Biochemist: The target is the bacterial transcription elongation factor GreA: MKPMYLSKEQFDKLTSELAQMKREDRNKAIRDIAEAREKGDLSENAEYHAAKEKQALVERKIARLEETLSRARIMTDDMMNNDQVHVGSRVTLMDVKTKRQIAYELVPTAEFHTYDVDAVSVDSPVGKALVGKKVNDIVEIKIPAGLVSYRIVNIQ
The starting minibinder is: PSREEREELSADFFLDYHPELAKSGEQREVIREILRLLIRNGYTFPDLKIVMEKVKGGSLEELREFLEEVKEFFEEENR

Predicted structure:
């Protein structure tokens, strides 16, 4: 099992998110299911089935976060710096061919933070290529559509 | 939900977020399968956007050919 290195701030953030999901999101999903059940026949109740699907997403997020935290190790000060991309970094990339720029945040989970369109997992092709890199590095990423090359223009 | 159900829900969300990718129901279904395979293999939304930009505007036939390329790509990666 590969450990996942996080800053103390990232670890505390994830721990707080987990507690909030358990306290608030899980309970809201339960309430939404109960409300949907009161409105009609359960077998053909689209609202009920949508609420059940949402509950499943909440539970999946909780399970992923629990797994992430179980693998987590706190980065030492030597591992932490703004010179290199790490979990928690916000990285601005420029496509070498088109010159378009886009920013992504590196996150620890492989299944991304629930429809977060700007979060890239460190385990994904883009994320793997970025971890440990510095500003002005050029990274090449192999994807089914071919190769893409980015230059790192900023790390926050 | 099963692993397959989670992959389909994420693919549907991506398609809803990018409605311009499919001009017909048939294109949508092919693109959904492409997205499902990518998600199964660890691709997150930024990775999906990069892949789909390369095939944006493709005909139904071109998308079906790309689906087979994606299958072959991951068969090679998973050996």
């Amino acid at each position: 099992m590969k450990p996942m290195y996080l800053s103390k701030e990232q670890f505390d953030k994830l721990t707080s998110e987990l507690a909030q999901m358990k306290r608030e999101d899980r309970n809201k999903a339960i309430r939404d299911i109960a409300e949907a059940r009161e409105k009609g026949d359960l077998s053909e109740n689209a609202e009920y089935h949508a609420a059940k699907e949402k509950q499943a997403l909440v539970e999946r997020k909780i399970a992923r976060l629990e797994e992430t935290l179980s693998r987590a190790r706190i980065m030492t000060d030597d591992m932490m710096n703004n010179d290199q991309v790490h979990v928690g970094s916000r990285v601005t990339l420029m496509d070498v061919k088109t010159k378009r720029q886009i920013a992504y945040e590196l996150v620890p989970t492989a299944e991304f933070h629930t429809y977060d369109v700007d979060a890239v997992s460190v385990d994904s092709p883009v994320g793997k290529a970025l971890v440990g890199k510095k500003v002005n590095d050029i990274v090449e990423i192999k994807i089914p559509a071919g190769l893409v090359s980015y230059r790192i223009v900023n790390i926050q | 939900p099963s692993r397959e159900e989670r992959e389909e829900l994420s693919a549907d969300f991506f398609l809803d977020y990018h409605p311009e990718l499919a001009k017909s129901g048939e294109q949508r279904e092919v693109i959904r399968e492409i997205l499902r395979l990518l998600i199964r293999n660890g691709y997150t939304f930024p990775d999906l956007k990069i892949v789909m930009e390369k095939v944006k505007g493709g005909s139904l036939e071109e998308l079906r050919e790309f689906l087979e390329e994606v299958k072959e790509f991951f068969e090679e990666e998973n050996r």

Structural biologist: Every structure and binding effect we discuss is computed, not measured.

Biochemist: What does V51A do to the binder's predicted affinity?

Structural biologist: Lowers it sharply. V51, in the binder's third helix, rests against target I143, and with alanine there is no reliable model of the complex. The smaller side chain probably leaves a hydrophobic gap.

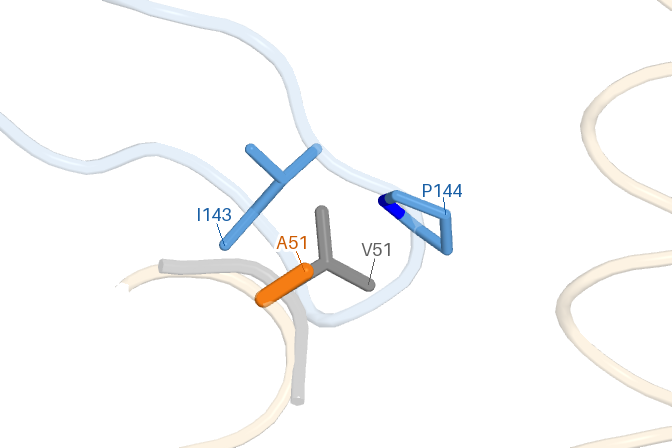
V51A near target I143 and P144, with the old side chain gray, the new one orange and target residues blue. Here and below, any dashes link polar atoms that lie close in one sampled model; the text goes by what most predictions agree on, which may be fewer bonds.

Biochemist: What's the predicted effect of F66I on binding?

Structural biologist: Strongly negative. From the binder's fourth helix, F66 covers P144 and A145 in a target loop. The isoleucine variant finds no convincing binding position, suggesting that hydrophobicity is not enough without the ring's reach and flat face.

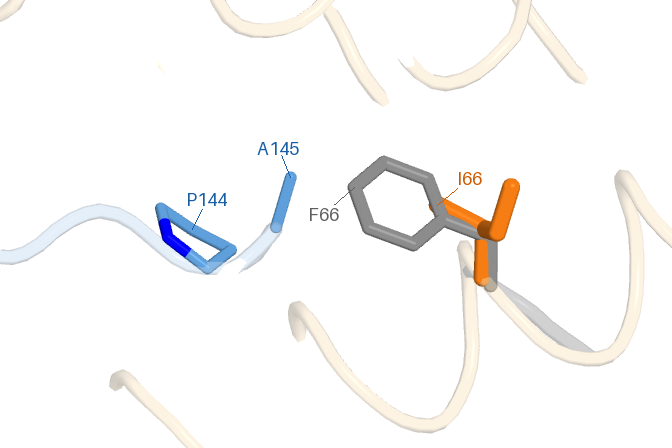
F66I, laid onto the earlier design's pose, beside target P144 and A145.

Biochemist: Would R6Y with V51F improve on the running best?

Structural biologist: No, a major predicted setback. R6, in the binder's first helix, forms a salt bridge with target E111, though it also lies against the similarly charged R60. Tyrosine gives up that charge, while phenylalanine at 51 may crowd target I143. The complex becomes too uncertain to say which matters.

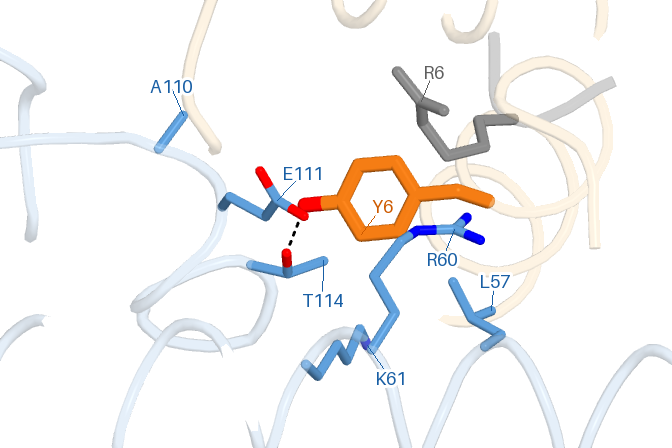
R6Y with target residues including R60 and E111.

Biochemist: What do S10F and D47H do to predicted affinity?

Structural biologist: Lower it greatly. Binder S10 only grazes target Y115, but D47, in the third helix, hydrogen-bonds to target S124 and the backbone of V126. Histidine may be a poor substitute for that carboxylate, though the added bulk at 10 could also hurt. No dependable pose emerges.

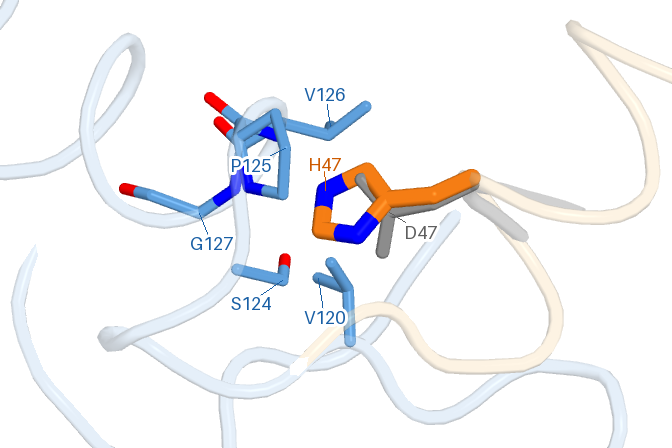
D47H, laid onto the earlier design's pose, near target S124, P125 and V126.

Biochemist: And the predicted effect of D47E?

Structural biologist: Positive. Glutamate keeps the hydrogen bonds and adds contact with target P125. Its extra methylene plausibly lets the carboxylate sit comfortably at the start of that target helix, where backbone NH groups welcome negative charge. Binder Y43 gains contact with target I143 and T44 with V120, while I50 eases away from V148 and Y150. This becomes the running best.

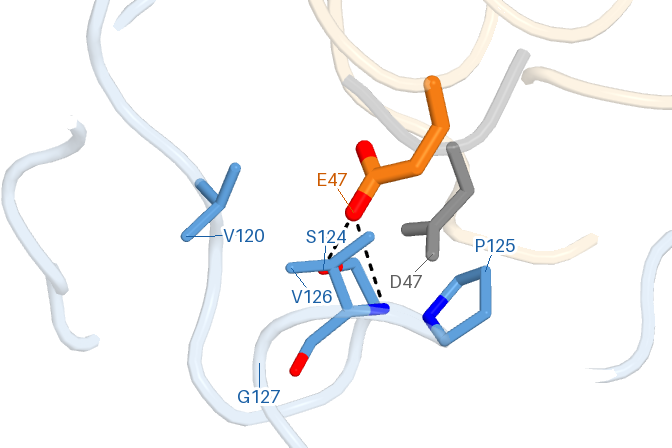
D47E beside target S124, P125 and V126.

Biochemist: Would a candidate with R3K, E8D, Y43L and F74M be an improvement?

Structural biologist: No, predicted binding falls steeply, with no trustworthy pose. Binder R3 and E8 have little or no target contact. However, loop residue Y43 lies across target P125, I143 and P144, and F74 also meets P144. Aromatic rings stack well on prolines, so losing them is a plausible but unseparated cause.

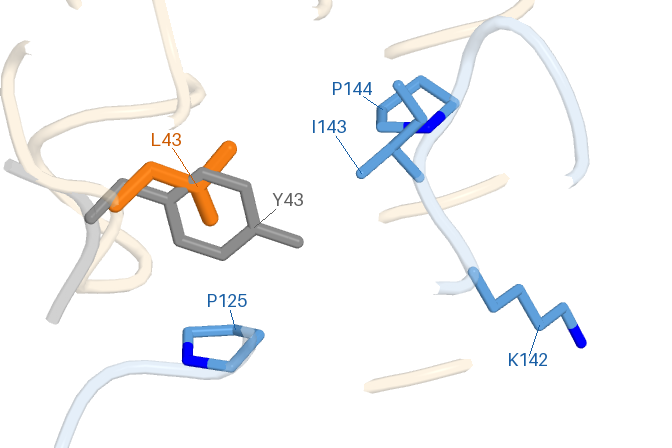
Y43L near target P125, I143 and P144.

Biochemist: What do Y17T and I50F do to predicted affinity?

Structural biologist: Lower it substantially. Threonine loses the contact binder Y17 makes with target V117. Phenylalanine at 50 presses on target I143 and V148, which isoleucine only brushes, but binder T44 loses target V120 and E47 loses P125. The ring may wedge its neighbours away, or the missing tyrosine may be responsible.

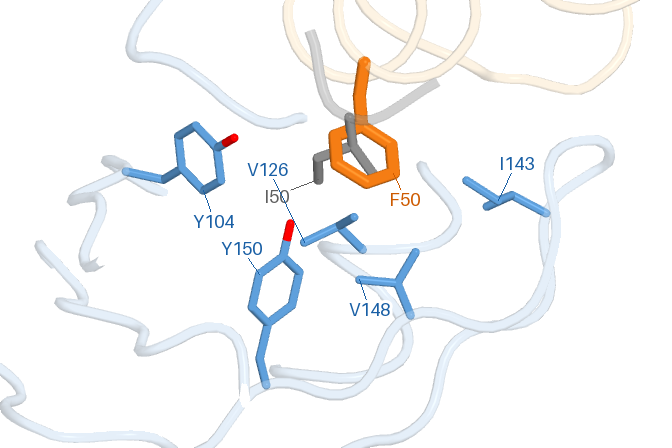
I50F among target Y104, V126, I143, V148 and Y150.

Biochemist: What's the predicted effect of K23N?

Structural biologist: Neutral. Neither side chain makes lasting target contact from this binder loop, which presumably explains the tolerance. The running best keeps lysine.

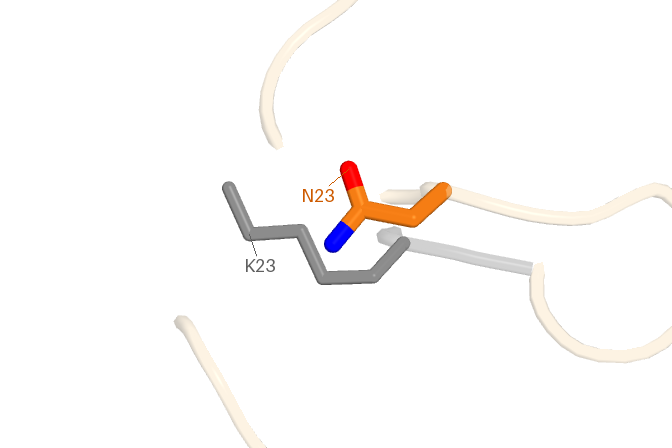
K23N, with no target residue close enough to be drawn.

Biochemist: Would S10A, H18N, R36K and Y43W together beat the running best?

Structural biologist: Yes, a predicted improvement, and all four carry forward. Tryptophan meets the same target residues as tyrosine, P125, I143 and P144, possibly covering them better with its broader ring. Binder A10 skims target T114 and Y115, while 18 and 36 stay clear. Binder E47, I50 and K54 settle against target S124, Y150 and I143 respectively, although L38 and F74 leave P144 and T44 leaves S121. No single swap can take the credit.

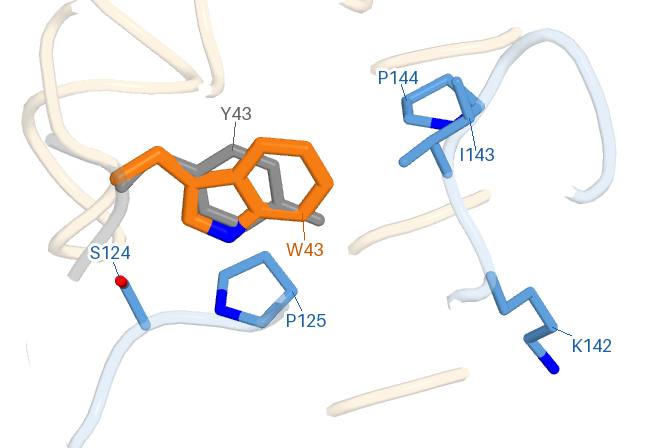
Y43W beside target P125, I143 and P144.

Biochemist: What does E69D do to predicted affinity?

Structural biologist: Nothing meaningful. The shorter side chain gives up a glancing contact with target P144, and binder P1 slips off target L57. Neither seems to matter much here, and E69 stays.

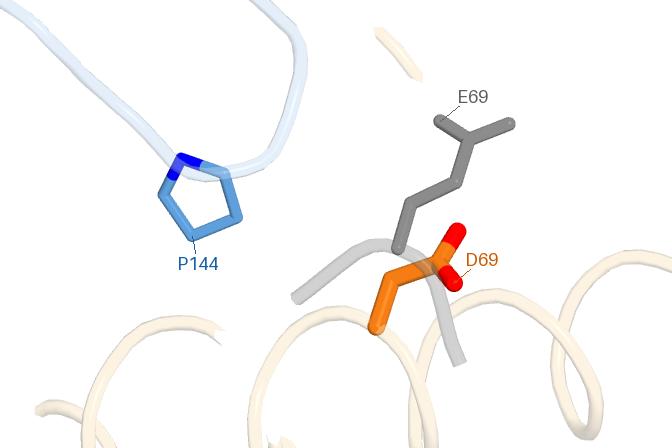
E69D near target P144.

Biochemist: What's the predicted effect of V51L?

Structural biologist: Strongly negative. Leucine keeps contact with target I143 and also reaches P144, so the local contacts don't explain the drop. Binder R3 does end up near target R60, a potentially repulsive pairing. With alanine also faring badly, position 51 seems to need valine's size and shape.

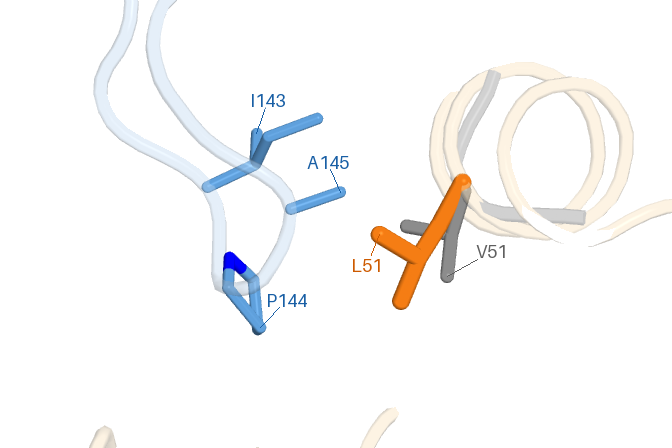
V51L near target I143, P144 and A145.

Biochemist: Would R6N, Y17F, E47N and K54M improve the running best?

Structural biologist: No, a large predicted setback with no credible pose. Removing binder R6 should relieve repulsion from target R60, but E47N also removes the charge facing target S124 and V126. Binder Y17, against target V117, loses its hydroxyl, and K54, along I143 and A145, loses its charge. I suspect position 47, without proof.

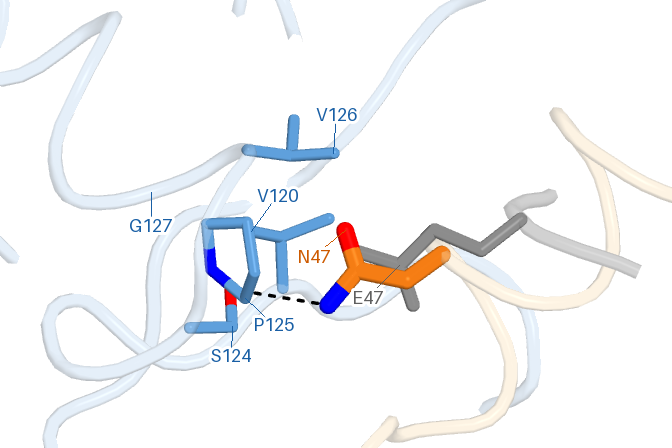
E47N beside target S124, P125 and V126.

Biochemist: What do W43I and I50Y do to predicted affinity?

Structural biologist: Lower it sharply, leaving the binder's placement uncertain. Isoleucine offers target P125, I143 and P144 much less surface than tryptophan, and tyrosine may be too large where binder I50 meets target Y150. Both echo earlier losing candidates, again without being isolated.

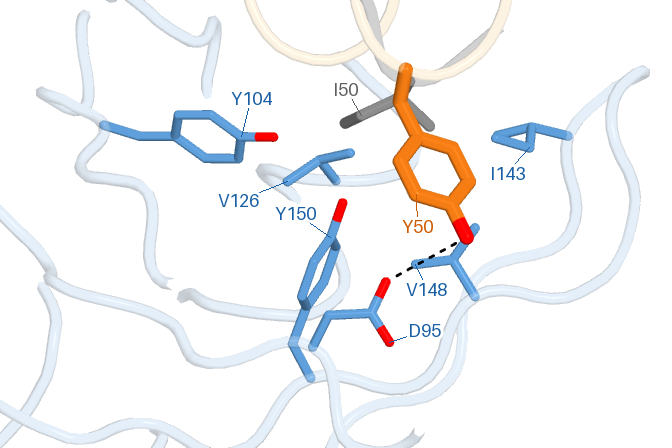
I50Y with target residues including Y104, V148 and Y150.

Biochemist: What's the predicted effect of G42R, W43R, E47G and I50E?

Structural biologist: Strongly negative, and no reliable complex forms in the prediction. Binder G42, close to target A110, S121 and S124, acquires a long side chain. Glycine at 47 cannot make glutamate's side-chain hydrogen bonds, and charges replace the hydrophobic groups at 43 and 50. Any of these could disrupt the fit.

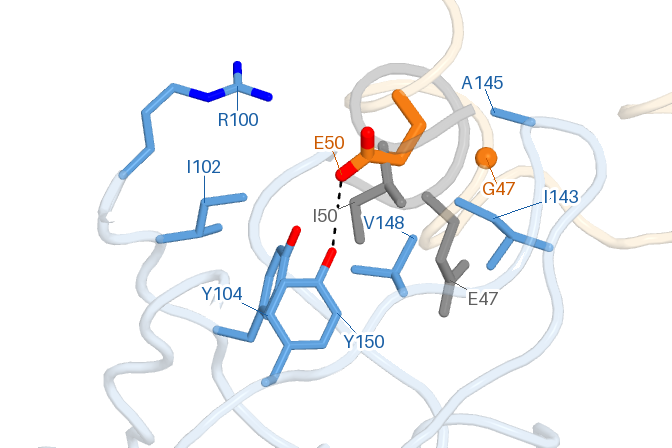
I50E and E47G with target residues including Y104, I143, V148 and Y150.

Biochemist: Would A10M, P46R, F66Y and F73H make a better candidate?

Structural biologist: No, it is predicted to be much weaker, with no well-defined pose. Binder P46 nestles among target Y104 and V117 through V120, probably too snugly for arginine. F66 and F73 become more polar against the target loop from K142 to A145, and methionine adds bulk near target T114 and Y115. Their individual effects are unresolved.

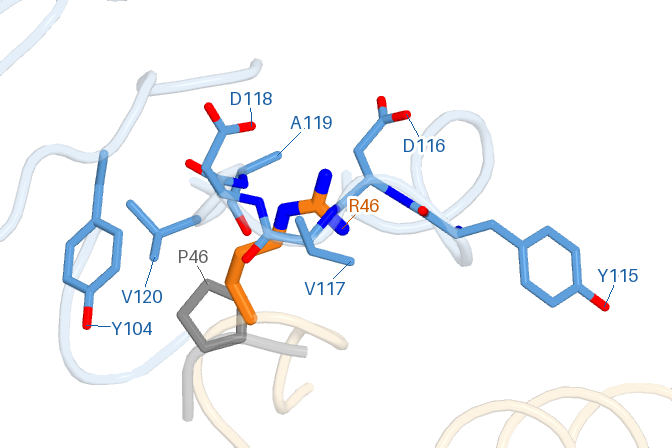
P46R, laid onto the earlier design's pose, among target Y104 and Y115 through V120.

Biochemist: What do R6V, F13W, V70I and E77W do to predicted affinity?

Structural biologist: Lower it greatly, although valine removes the like-charge pairing with target R60. Binder W13 still meets target Y115 and I70 still meets P144, while W77 loses glutamate's faint contact with K142. Binder T44 regains target S121, but P46 loses D118 and E47 sits less snugly against S124. The bulkier residues may shift the binder, though these small changes hardly explain such a drop.

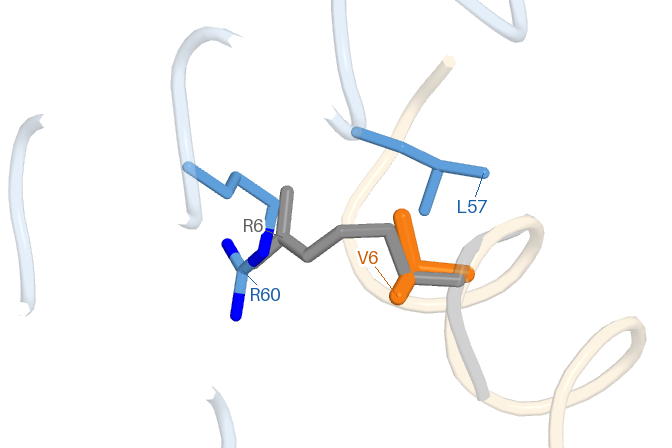
R6V near target L57 and R60, with the old binder laid onto the new pose.

Biochemist: What's the predicted effect of L48Q with K49M?

Structural biologist: Positive, so both are kept. These positions in the binder's third helix make no lasting target contact before or after. Binder F13 gains target V117, while V51 loses its contact with I143. The contacts give no clear explanation, but the swaps may influence how the helix sits.

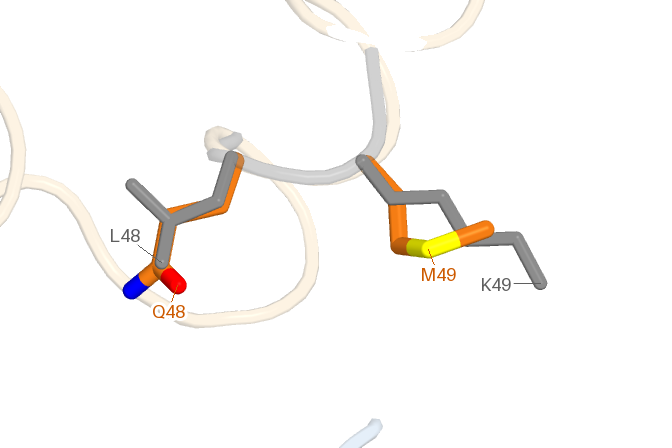
L48Q and K49M, with no target residue close enough to be drawn.

Biochemist: Which design comes out best overall?

Structural biologist: That one, carrying S10A, H18N, R36K, Y43W, D47E, L48Q and K49M. It has a confidently modelled interface and is predicted to bind far better than the start: PSREEREELAADFFLDYNPELAKSGEQREVIREILKLLIRNGWTFPEQMIVMEKVKGGSLEELREFLEEVKEFFEEENR

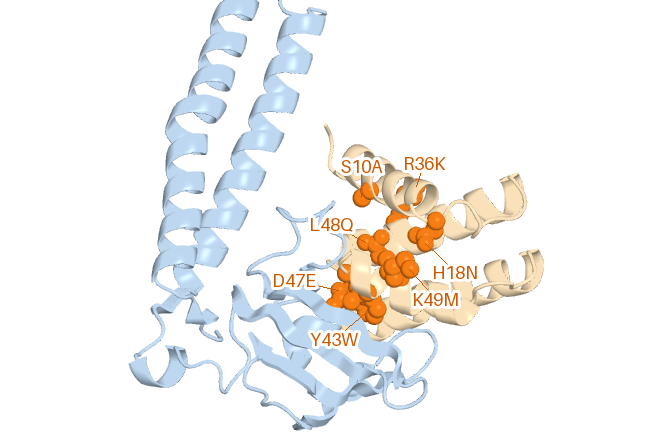
The final complex, with the target pale blue, the binder pale orange and side chains that differ from the start as orange spheres.

Biochemist: So what does this target want from a binder?

Structural biologist: The predictions favor a largely hydrophobic face around an acidic anchor. That anchor is binder position 47, where glutamate outperforms aspartate at target S124 and the V126 backbone. The target's I143 to A145 stretch is covered by binder W43, F66, V70, F73 and K54, with E77 forming a salt bridge to neighbouring K142. Single swaps support phenylalanine at 66 and valine at 51, even though V51 ends up without a firm target contact.

Combined swaps suggest, less securely, keeping a large aromatic at 43, compact proline at 46 and isoleucine at 50 against target V148 and Y150. Binder F13, Y17 and F45 supply rings for the target's Y115 and V117 patch, and T44 hydrogen-bonds to the A119 backbone.

The predictions discourage resizing 51, removing the ring at 66 and, more tentatively, losing the acid at 47 or putting bulk or charge at 46 and 50. More contact alone does not ensure better predicted binding, and positions away from the target can still matter.